Designing a nanobody against YtxJ

The target is the bacillithiol system redox-active protein YtxJ from Acidobacteriota: MPAEFKYLDTIEDFEELLEVSDERPVTVYKHSSTCGISAHLMEEMMAVDGKVNVVVVQRSRELSDHIARRSGIRHQSPQAFVFSGRKVRYQASHYAIDPSEINKNLKK

The starting nanobody, numbered sequentially along its chain, is: EVQLQESGGGLVQAGGSLRLSCAASGSIPSNSLMGWYRQAPGKQREVVAVIDSGGNAAYVDSVKGRFTISRDNAKNTVYLQMNSLKPEDTAVYYCNVMQSFRGGGSEWGKGTLVTVSS

This is the structural model for those sequences.
């Protein structure tokens, strides 16, 4: 399934997405428009199956901070997560982000 | 509501060039990602290129080095310069303003047909 990018704007949006994660894994990607590797990682994320829920850090800092608190994982950008059952199944940052690993974790 | 109008498609021989344009109007969120998708006959719509408000662009591998996405933030317009066109680029091209998770409906235009003859 080809990648389709969607915004996550608010904490409420993210909490609803976590509810969806009870039924199927969901991908969250923190994007930084000012990070030097942003174009490269945005291209990598095109290989992720299905919806990629994008947080633009410069737009949604409160949401970005909430994800760190909710996940227990320090904020970084770029940063990718797969959530399932409201818990982190996969997390990576910067060049460690790997779309094939994301896709494996979406299939479980 | 966002309204999208694609233009610039047509029939071109392999090796040729086309420039697609998409004007978006209505309530467009600041920092929106804009992009181009395409749908070939019998295939699913696939992402071709996306660009953020800061000008960072990303491309699917099959078009890298041949296509260039750009945007004019003042006009809410996104462009796709397509060079060195190949028959496999034949598709209906759609522009898109990335909708929020909770946003109303898809932000798809009618599309513009690009046919590349061999």
């Amino acid at each position: 399934m080809p990648a389709e990018f969607k915004y996550l704007d608010t904490i409420e949006d993210f909490e609803e997405l976590l509810e969806v994660s009870d039924e199927r894994p969901v991908t969250v990607y923190k994007h930084s428009s000012t990070c030097g590797i942003s174009a490269h990682l945005m291209e990598e994320m095109m290989a992720v199956d299905g919806k990629v829920n994008v947080v633009v850090v410069q737009r949604s800092r409160e949401l970005s901070d909430h994800i760190a608190r909710r996940s227990g994982i320090r904020h970084q950008s770029p940063q990718a997560f797969v959530f399932s059952g409201r818990k982190v199944r996969y997390q990576a940052s910067h060049y460690a982000i790997d779309p094939s690993e994301i896709n494996k974790n979406l299939k479980k | 509501e966002v309204q999208l109008q694609e233009s610039g498609g047509g029939l071109v021989q392999a090796g040729g060039s086309l420039r697609l344009s998409c004007a978006a109007s209505g309530s467009i969120p600041s920092n929106s990602l804009m992009g181009w998708y395409r749908q070939a006959p019998g295939k699913q719509r696939e992402v071709v290129a996306v660009i953020d408000s800061g000008g960072n662009a990303a491309y699917v591998d099959s078009v890298k080095g041949r296509f260039t996405i750009s945007r004019d933030n003042a006009k809410n317009t996104v462009y796709l310069q397509m060079n060195s066109l190949k028959p496999e680029d034949t598709a209906v091209y759609y522009c898109n303003v990335m909708q929020s998770f909770r946003g109303g409906g898809s932000e798809w235009g009618k599309g513009t047909l690009v046919t590349v003859s061999s």

All structures and outcomes here are computer predictions, untested in the laboratory.

What does Asn56→Phe do in the binder's CDR2, where the asparagine hydrogen-bonds to the backbone of target Ser33?

Result: The design ranks level with the baseline, the best design so far, and is set aside. The ring packs on target Gly36 and Ala39, perhaps offsetting the lost bond.

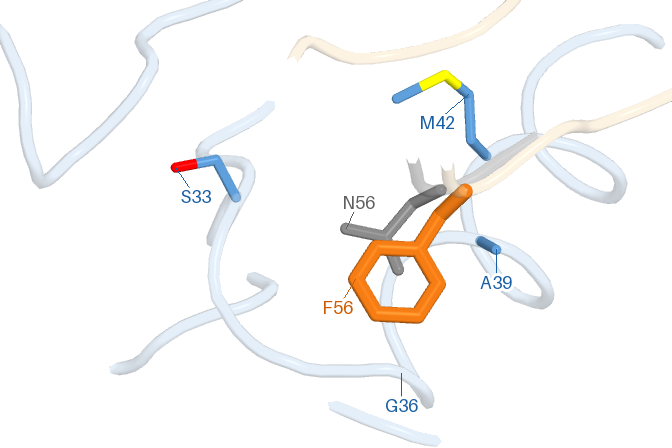
Asn56→Phe near target Ser33, Gly36 and Ala39, with the old side chain gray, the new one orange and target residues blue. Dashes in these pictures mark polar contacts in a single prediction; the text goes by what most predictions agree on, which may be fewer bonds.

Binder Phe101, in CDR3, pairs backbones with target Tyr7 and rests against Leu8, Asp13 and Leu17. How does Phe101→Tyr fare?

Result: The swap is predicted to be harmless, but is not kept. Tyrosine makes the same contacts, and its hydroxyl seems to add nothing.

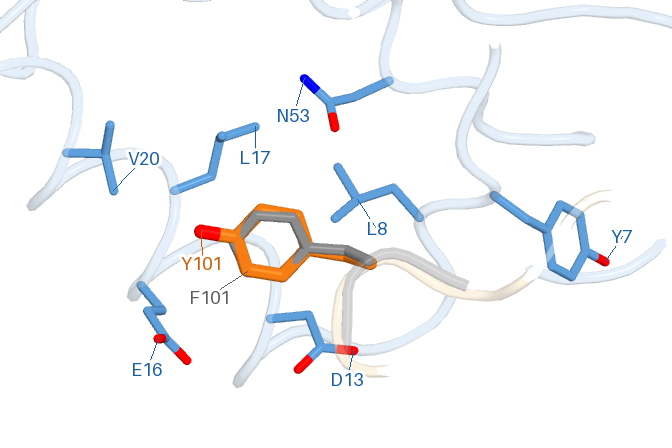
Phe101→Tyr with target Tyr7, Leu8, Asp13 and Leu17.

What follows from Pro29→Gly in CDR1, where the proline lies against target Arg59?

Result: This is computed to be unfavorable, so proline stays. The variant has no reliable predicted placement on the target. Glycine may leave the loop too flexible, besides removing a packing surface.

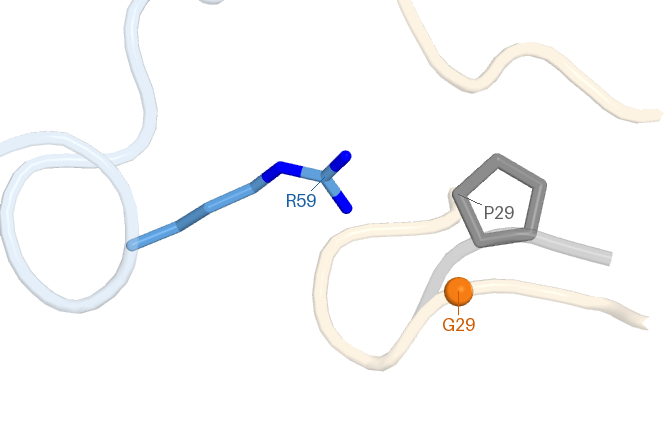
Pro29→Gly, overlaid on the earlier pose, beside target Arg59.

Binder Ser30 grazes target Arg59, and binder Asn56 bonds to the target's Ser33 backbone. What happens with Ser30→Gly and Asn56→Glu together?

Result: The ranking hardly moves, and the baseline stands. The binder shifts, with Glu56 touching target Gly36 and making a backbone hydrogen bond to Ser38. Binder Val47 gains contact with target Met42, while binder Asp52 loses its bond to target His31. These changes may cancel.

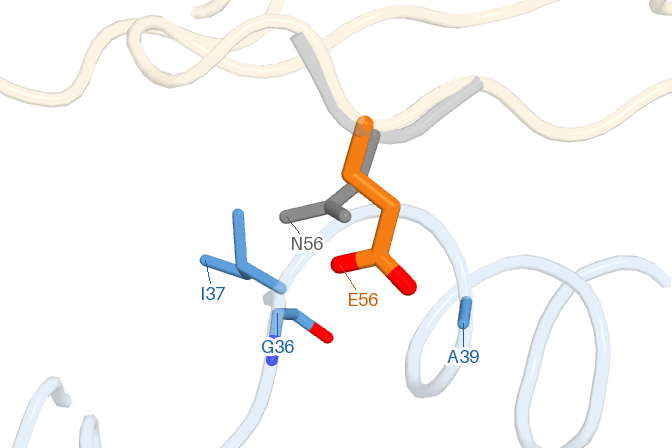
Asn56→Glu near target Gly36, Ile37 and Ala39, with the old binder overlaid on the new pose.

In CDR3, Gln99 hydrogen-bonds to target Tyr7, backbone to backbone. What is the effect of Gln99→Arg?

Result: It is computed to be neutral and is not adopted. The backbone bond survives, as it needs no particular side chain. Binder Glu107 gains a salt bridge to target Lys6 but also approaches the like-charged Glu4.

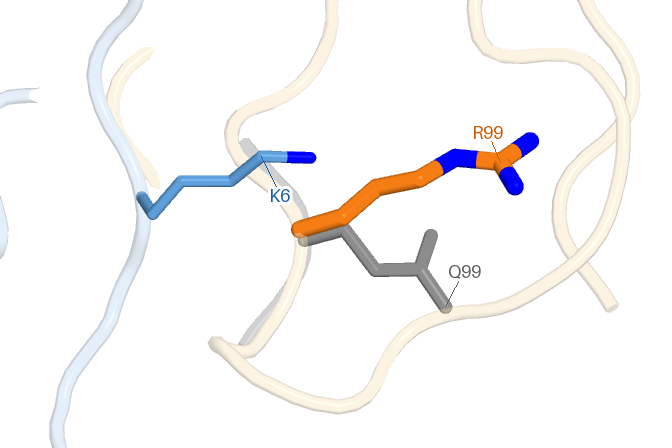
Gln99→Arg beside target Lys6.

How about Ser106→Pro, at a CDR3 position with no lasting target contact?

Result: The design ranks about the same, so serine remains. Proline makes no steady contact either, and the loop apparently tolerates its stiffness.

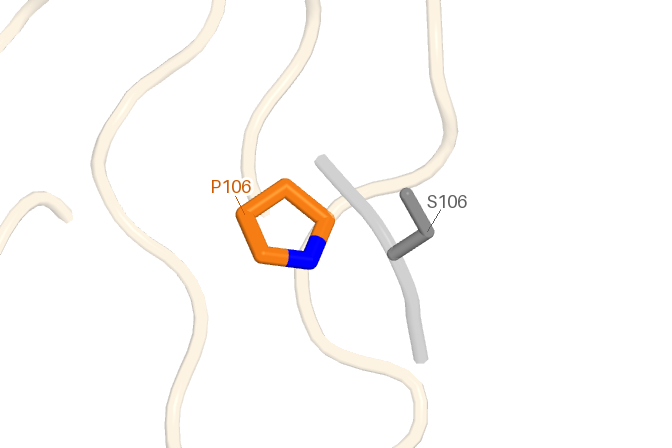
Ser106→Pro, with the old binder overlaid on the new pose and no target residue close enough to show.

Gly103, also in CDR3, has no consistent partner on the target. What does Gly103→Ser bring?

Result: This design ranks higher and becomes the baseline. Serine only brushes target Lys6, which explains little. Replacing a flexible glycine may help steady the loop.

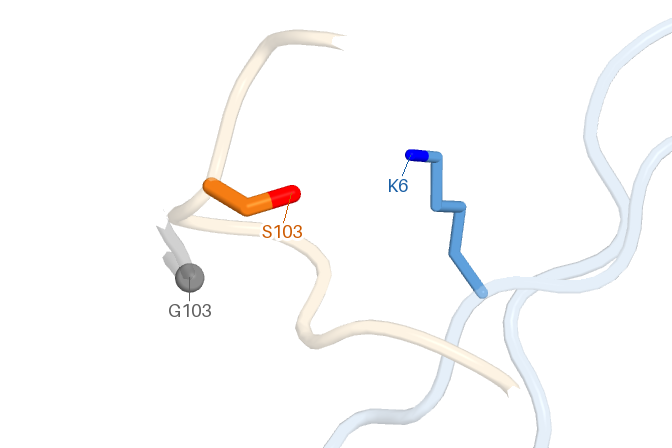
Gly103→Ser beside target Lys6.

Binder Ser30 skims target Arg59, while Arg102 in CDR3 forms salt bridges with target Glu12, Asp13 and Glu16. How do Ser30→Glu and Arg102→Tyr perform together?

Result: The pair is predicted to make little difference and is dropped. Glu30 remains peripheral. Tyr102 packs on target Asp13 and Glu16 and hydrogen-bonds to the latter, while binder Leu33 and Tyr37 gain contact with target Val54 and Glu4, respectively. These contacts may compensate for the salt bridges.

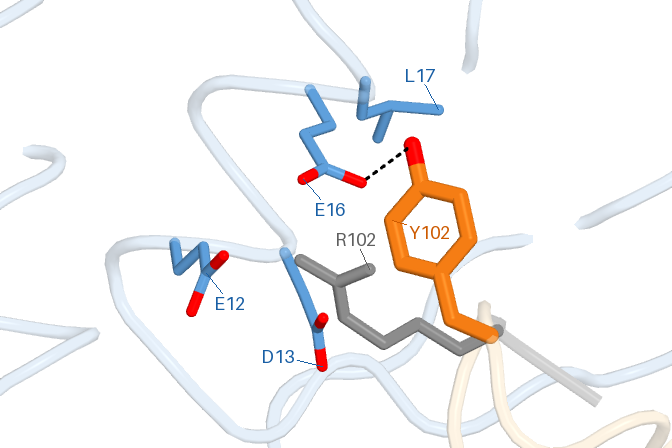
Arg102→Tyr with target Glu12, Asp13 and Glu16.

What comes of Asp52→Arg in CDR2, where the aspartate hydrogen-bonds to target His31 and packs on Ser33?

Result: The swap is predicted to be harmful and is discarded. Arginine instead lies against target Cys35 and bonds to its backbone. The His31 bond was lost earlier without a net penalty, so arginine's length or opposite charge may be the trouble.

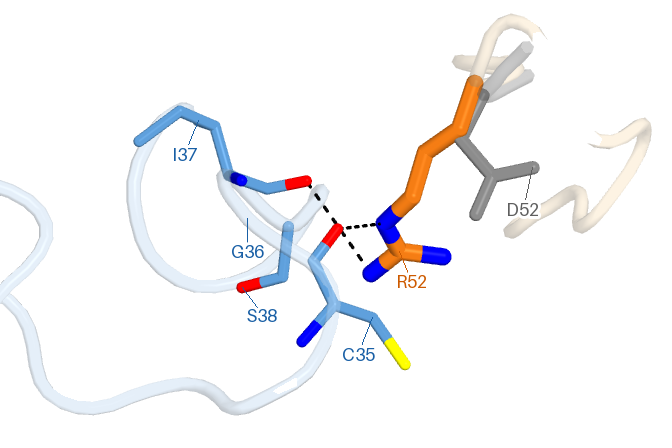
Asp52→Arg near target Cys35, Gly36, Ile37 and Ser38, with the old binder overlaid on the new pose.

Leu33, in CDR1, makes only glancing contact with target His31, Met42 and Val56. Where does Leu33→Phe rank?

Result: It ranks far higher and is carried forward. The ring packs against target Phe5, His31 and Val54, and binder Asp52 now touches target Met42. The larger, flat side chain probably fills a mostly hydrophobic space that leucine left partly empty.

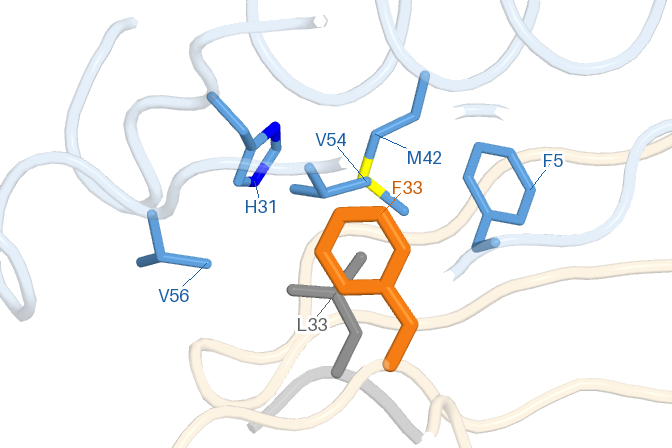
Leu33→Phe among target Phe5, His31, Met42, Val54 and Val56.

What does Tyr59→Phe change in CDR2, where the baseline's tyrosine lightly touches target Glu43 and Met46?

Result: The computed effect is negligible, and tyrosine is retained. Phenylalanine sits just as loosely, suggesting that the hydroxyl contributes little.

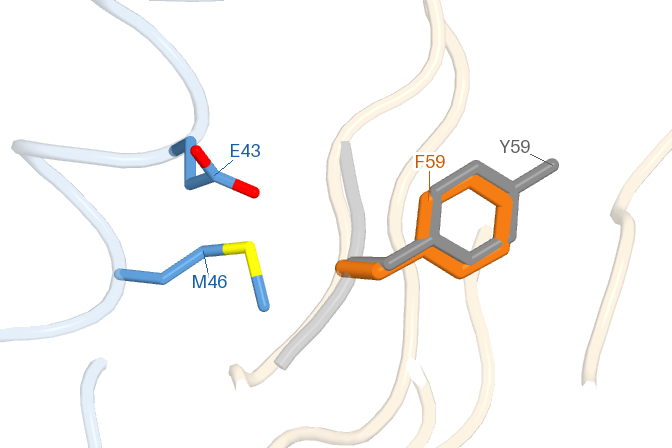
Tyr59→Phe near target Glu43 and Met46.

Binder Gln99 pairs with the backbone of target Tyr7, and binder Ser100 rests on the same residue. What happens with Gln99→Glu plus Ser100→Asp?

Result: The combination is computed to be favorable, and both swaps enter the baseline. The Tyr7 contacts persist, and binder Ser103 gains a backbone hydrogen bond to target Lys51. However, Asp100 sits near the like-charged target Asp13, and binder Arg102 loses its salt bridge to target Glu12. The contacts do not clearly explain the gain, and neither swap can be credited alone.

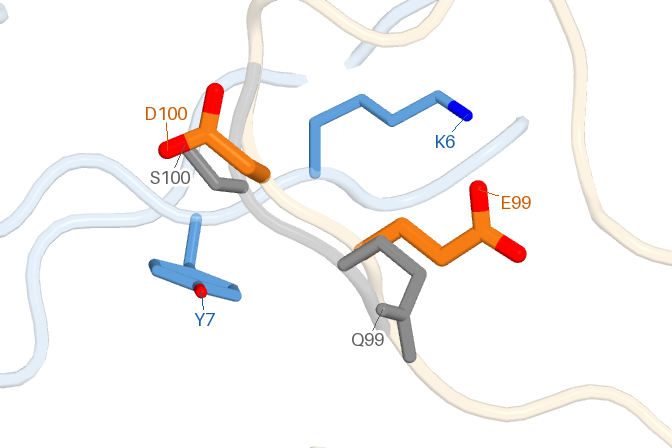
Gln99→Glu and Ser100→Asp with target Lys6 and Tyr7.

Binder Asp100 now lies on target Tyr7, close to Asp13. How does Asp100→Met compare?

Result: The design ranks far lower, so aspartate stays. Methionine packs on target Tyr7 and Asp9, but binder Pro29 loses contact with Tyr7, and binder Ser103 loses its bond to target Lys51. Although the charge repulsion is gone, a short polar residue may suit the loop's shape better.

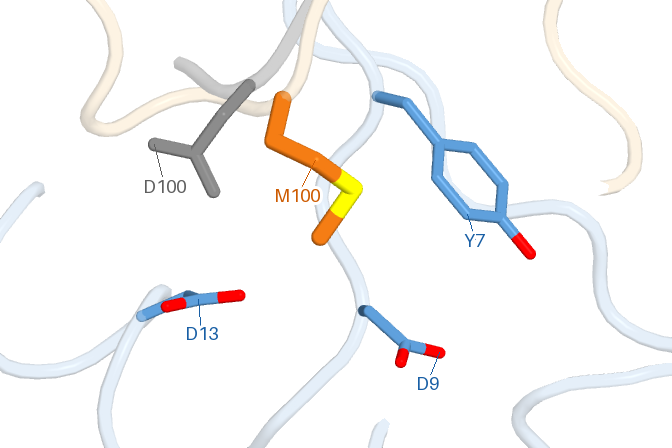
Asp100→Met with target Tyr7, Asp9 and Asp13.

What about Ile51→Leu, at a CDR2 position that just reaches target Met42?

Result: This swap is computed to be unfavorable and is left out. Leucine touches Met42 just as lightly, but binder Tyr37 loses its bond to the target's Ala3 backbone, and binder Val50 parts from target Met46. Position 51 usually faces a nanobody's core, so altered branching may displace its neighbors.

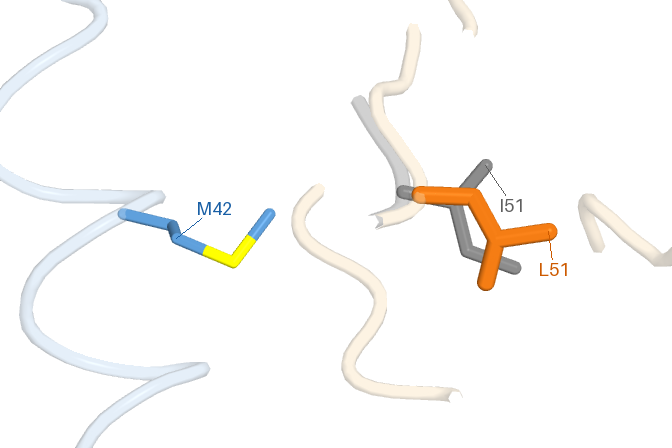
Ile51→Leu near target Met42.

Binder Ile51 grazes target Met42, and Gly105 in CDR3 grazes target Lys6. What do Ile51→Glu and Gly105→Trp do together?

Result: The pair is predicted to be very harmful, and neither is kept. Glu51 has no steady target contact, and Trp105 merely brushes target Glu4 and Lys51. CDR1 rearranges its contacts, with binder Asn31 leaving target Val56 and Arg59 for Tyr7 and Asp9. A buried charge, a bulky ring in the loop, or both could be responsible.

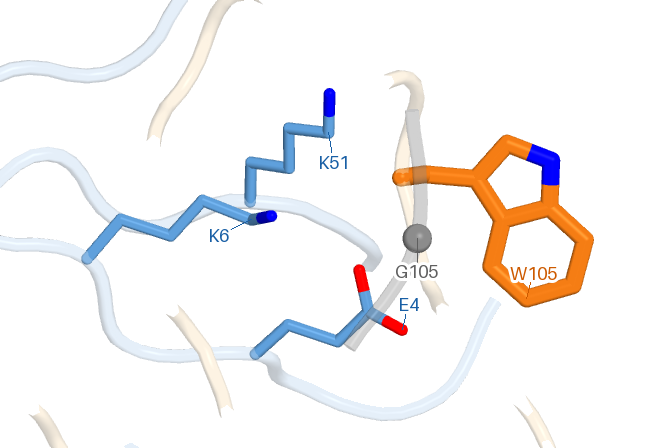
Gly105→Trp with target Glu4, Lys6 and Lys51.

How does Ser30→Gly fare alone, given the binder serine's faint contact with target Arg59?

Result: The ranking is essentially unchanged, as is the baseline. Glycine is equally marginal, consistent with a position that contributes little.

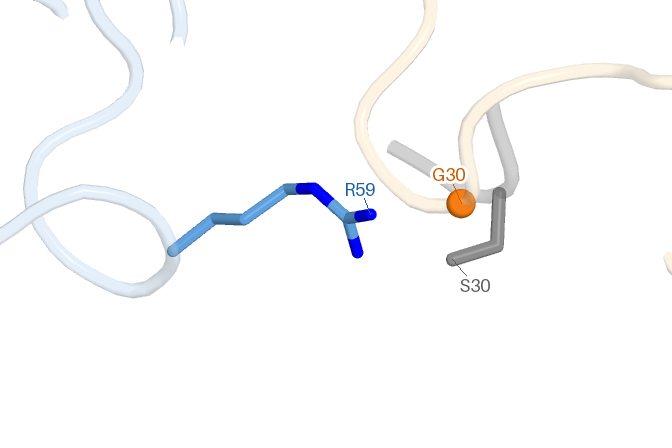
Ser30→Gly beside target Arg59.

The best design carries Leu33→Phe, Gln99→Glu, Ser100→Asp and Gly103→Ser. It ranks far above the start and has a confidently predicted interface. Its sequence is: EVQLQESGGGLVQAGGSLRLSCAASGSIPSNSFMGWYRQAPGKQREVVAVIDSGGNAAYVDSVKGRFTISRDNAKNTVYLQMNSLKPEDTAVYYCNVMEDFRSGGSEWGKGTLVTVSS

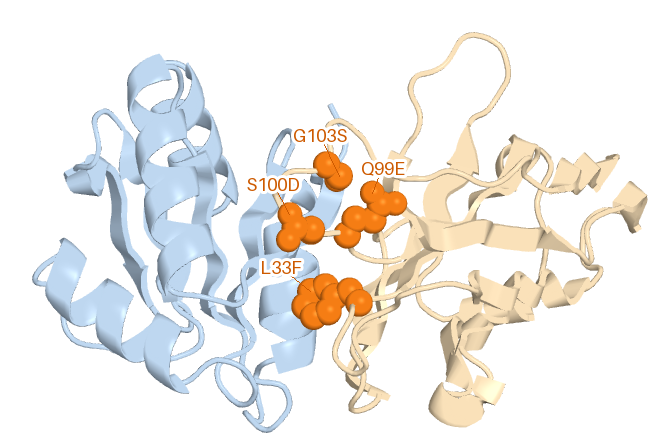
The final complex, with the target pale blue, the binder pale orange and the changed side chains as orange spheres.

For this target, the predictions favor an aromatic ring at binder position 33, against target Phe5, His31, Met42 and Val54. Hydrophobic binder residues Val47, Val50 and Met98 extend this packing over the surface formed by target Phe5, Tyr7, Met42, Met46 and Val54.

In CDR3, they favor backbone pairing from positions 99 and 101 to target Tyr7, with Phe or Tyr at 101 against target Leu8 and Leu17. Glu99 with Asp100 is preferred as a pair, as is serine over glycine at 103. Binder Arg102 complements target Asp13 and Glu16, though its salt bridges appear replaceable, and binder Lys64 pairs with target Glu43.

Binder positions 30, 56, 59 and 106 tolerate the swaps tried. The predictions favor keeping Pro29, Ile51 and Asp52, and avoiding glycine at 29, leucine at 51, arginine at 52, methionine at 100, and Glu51 combined with Trp105.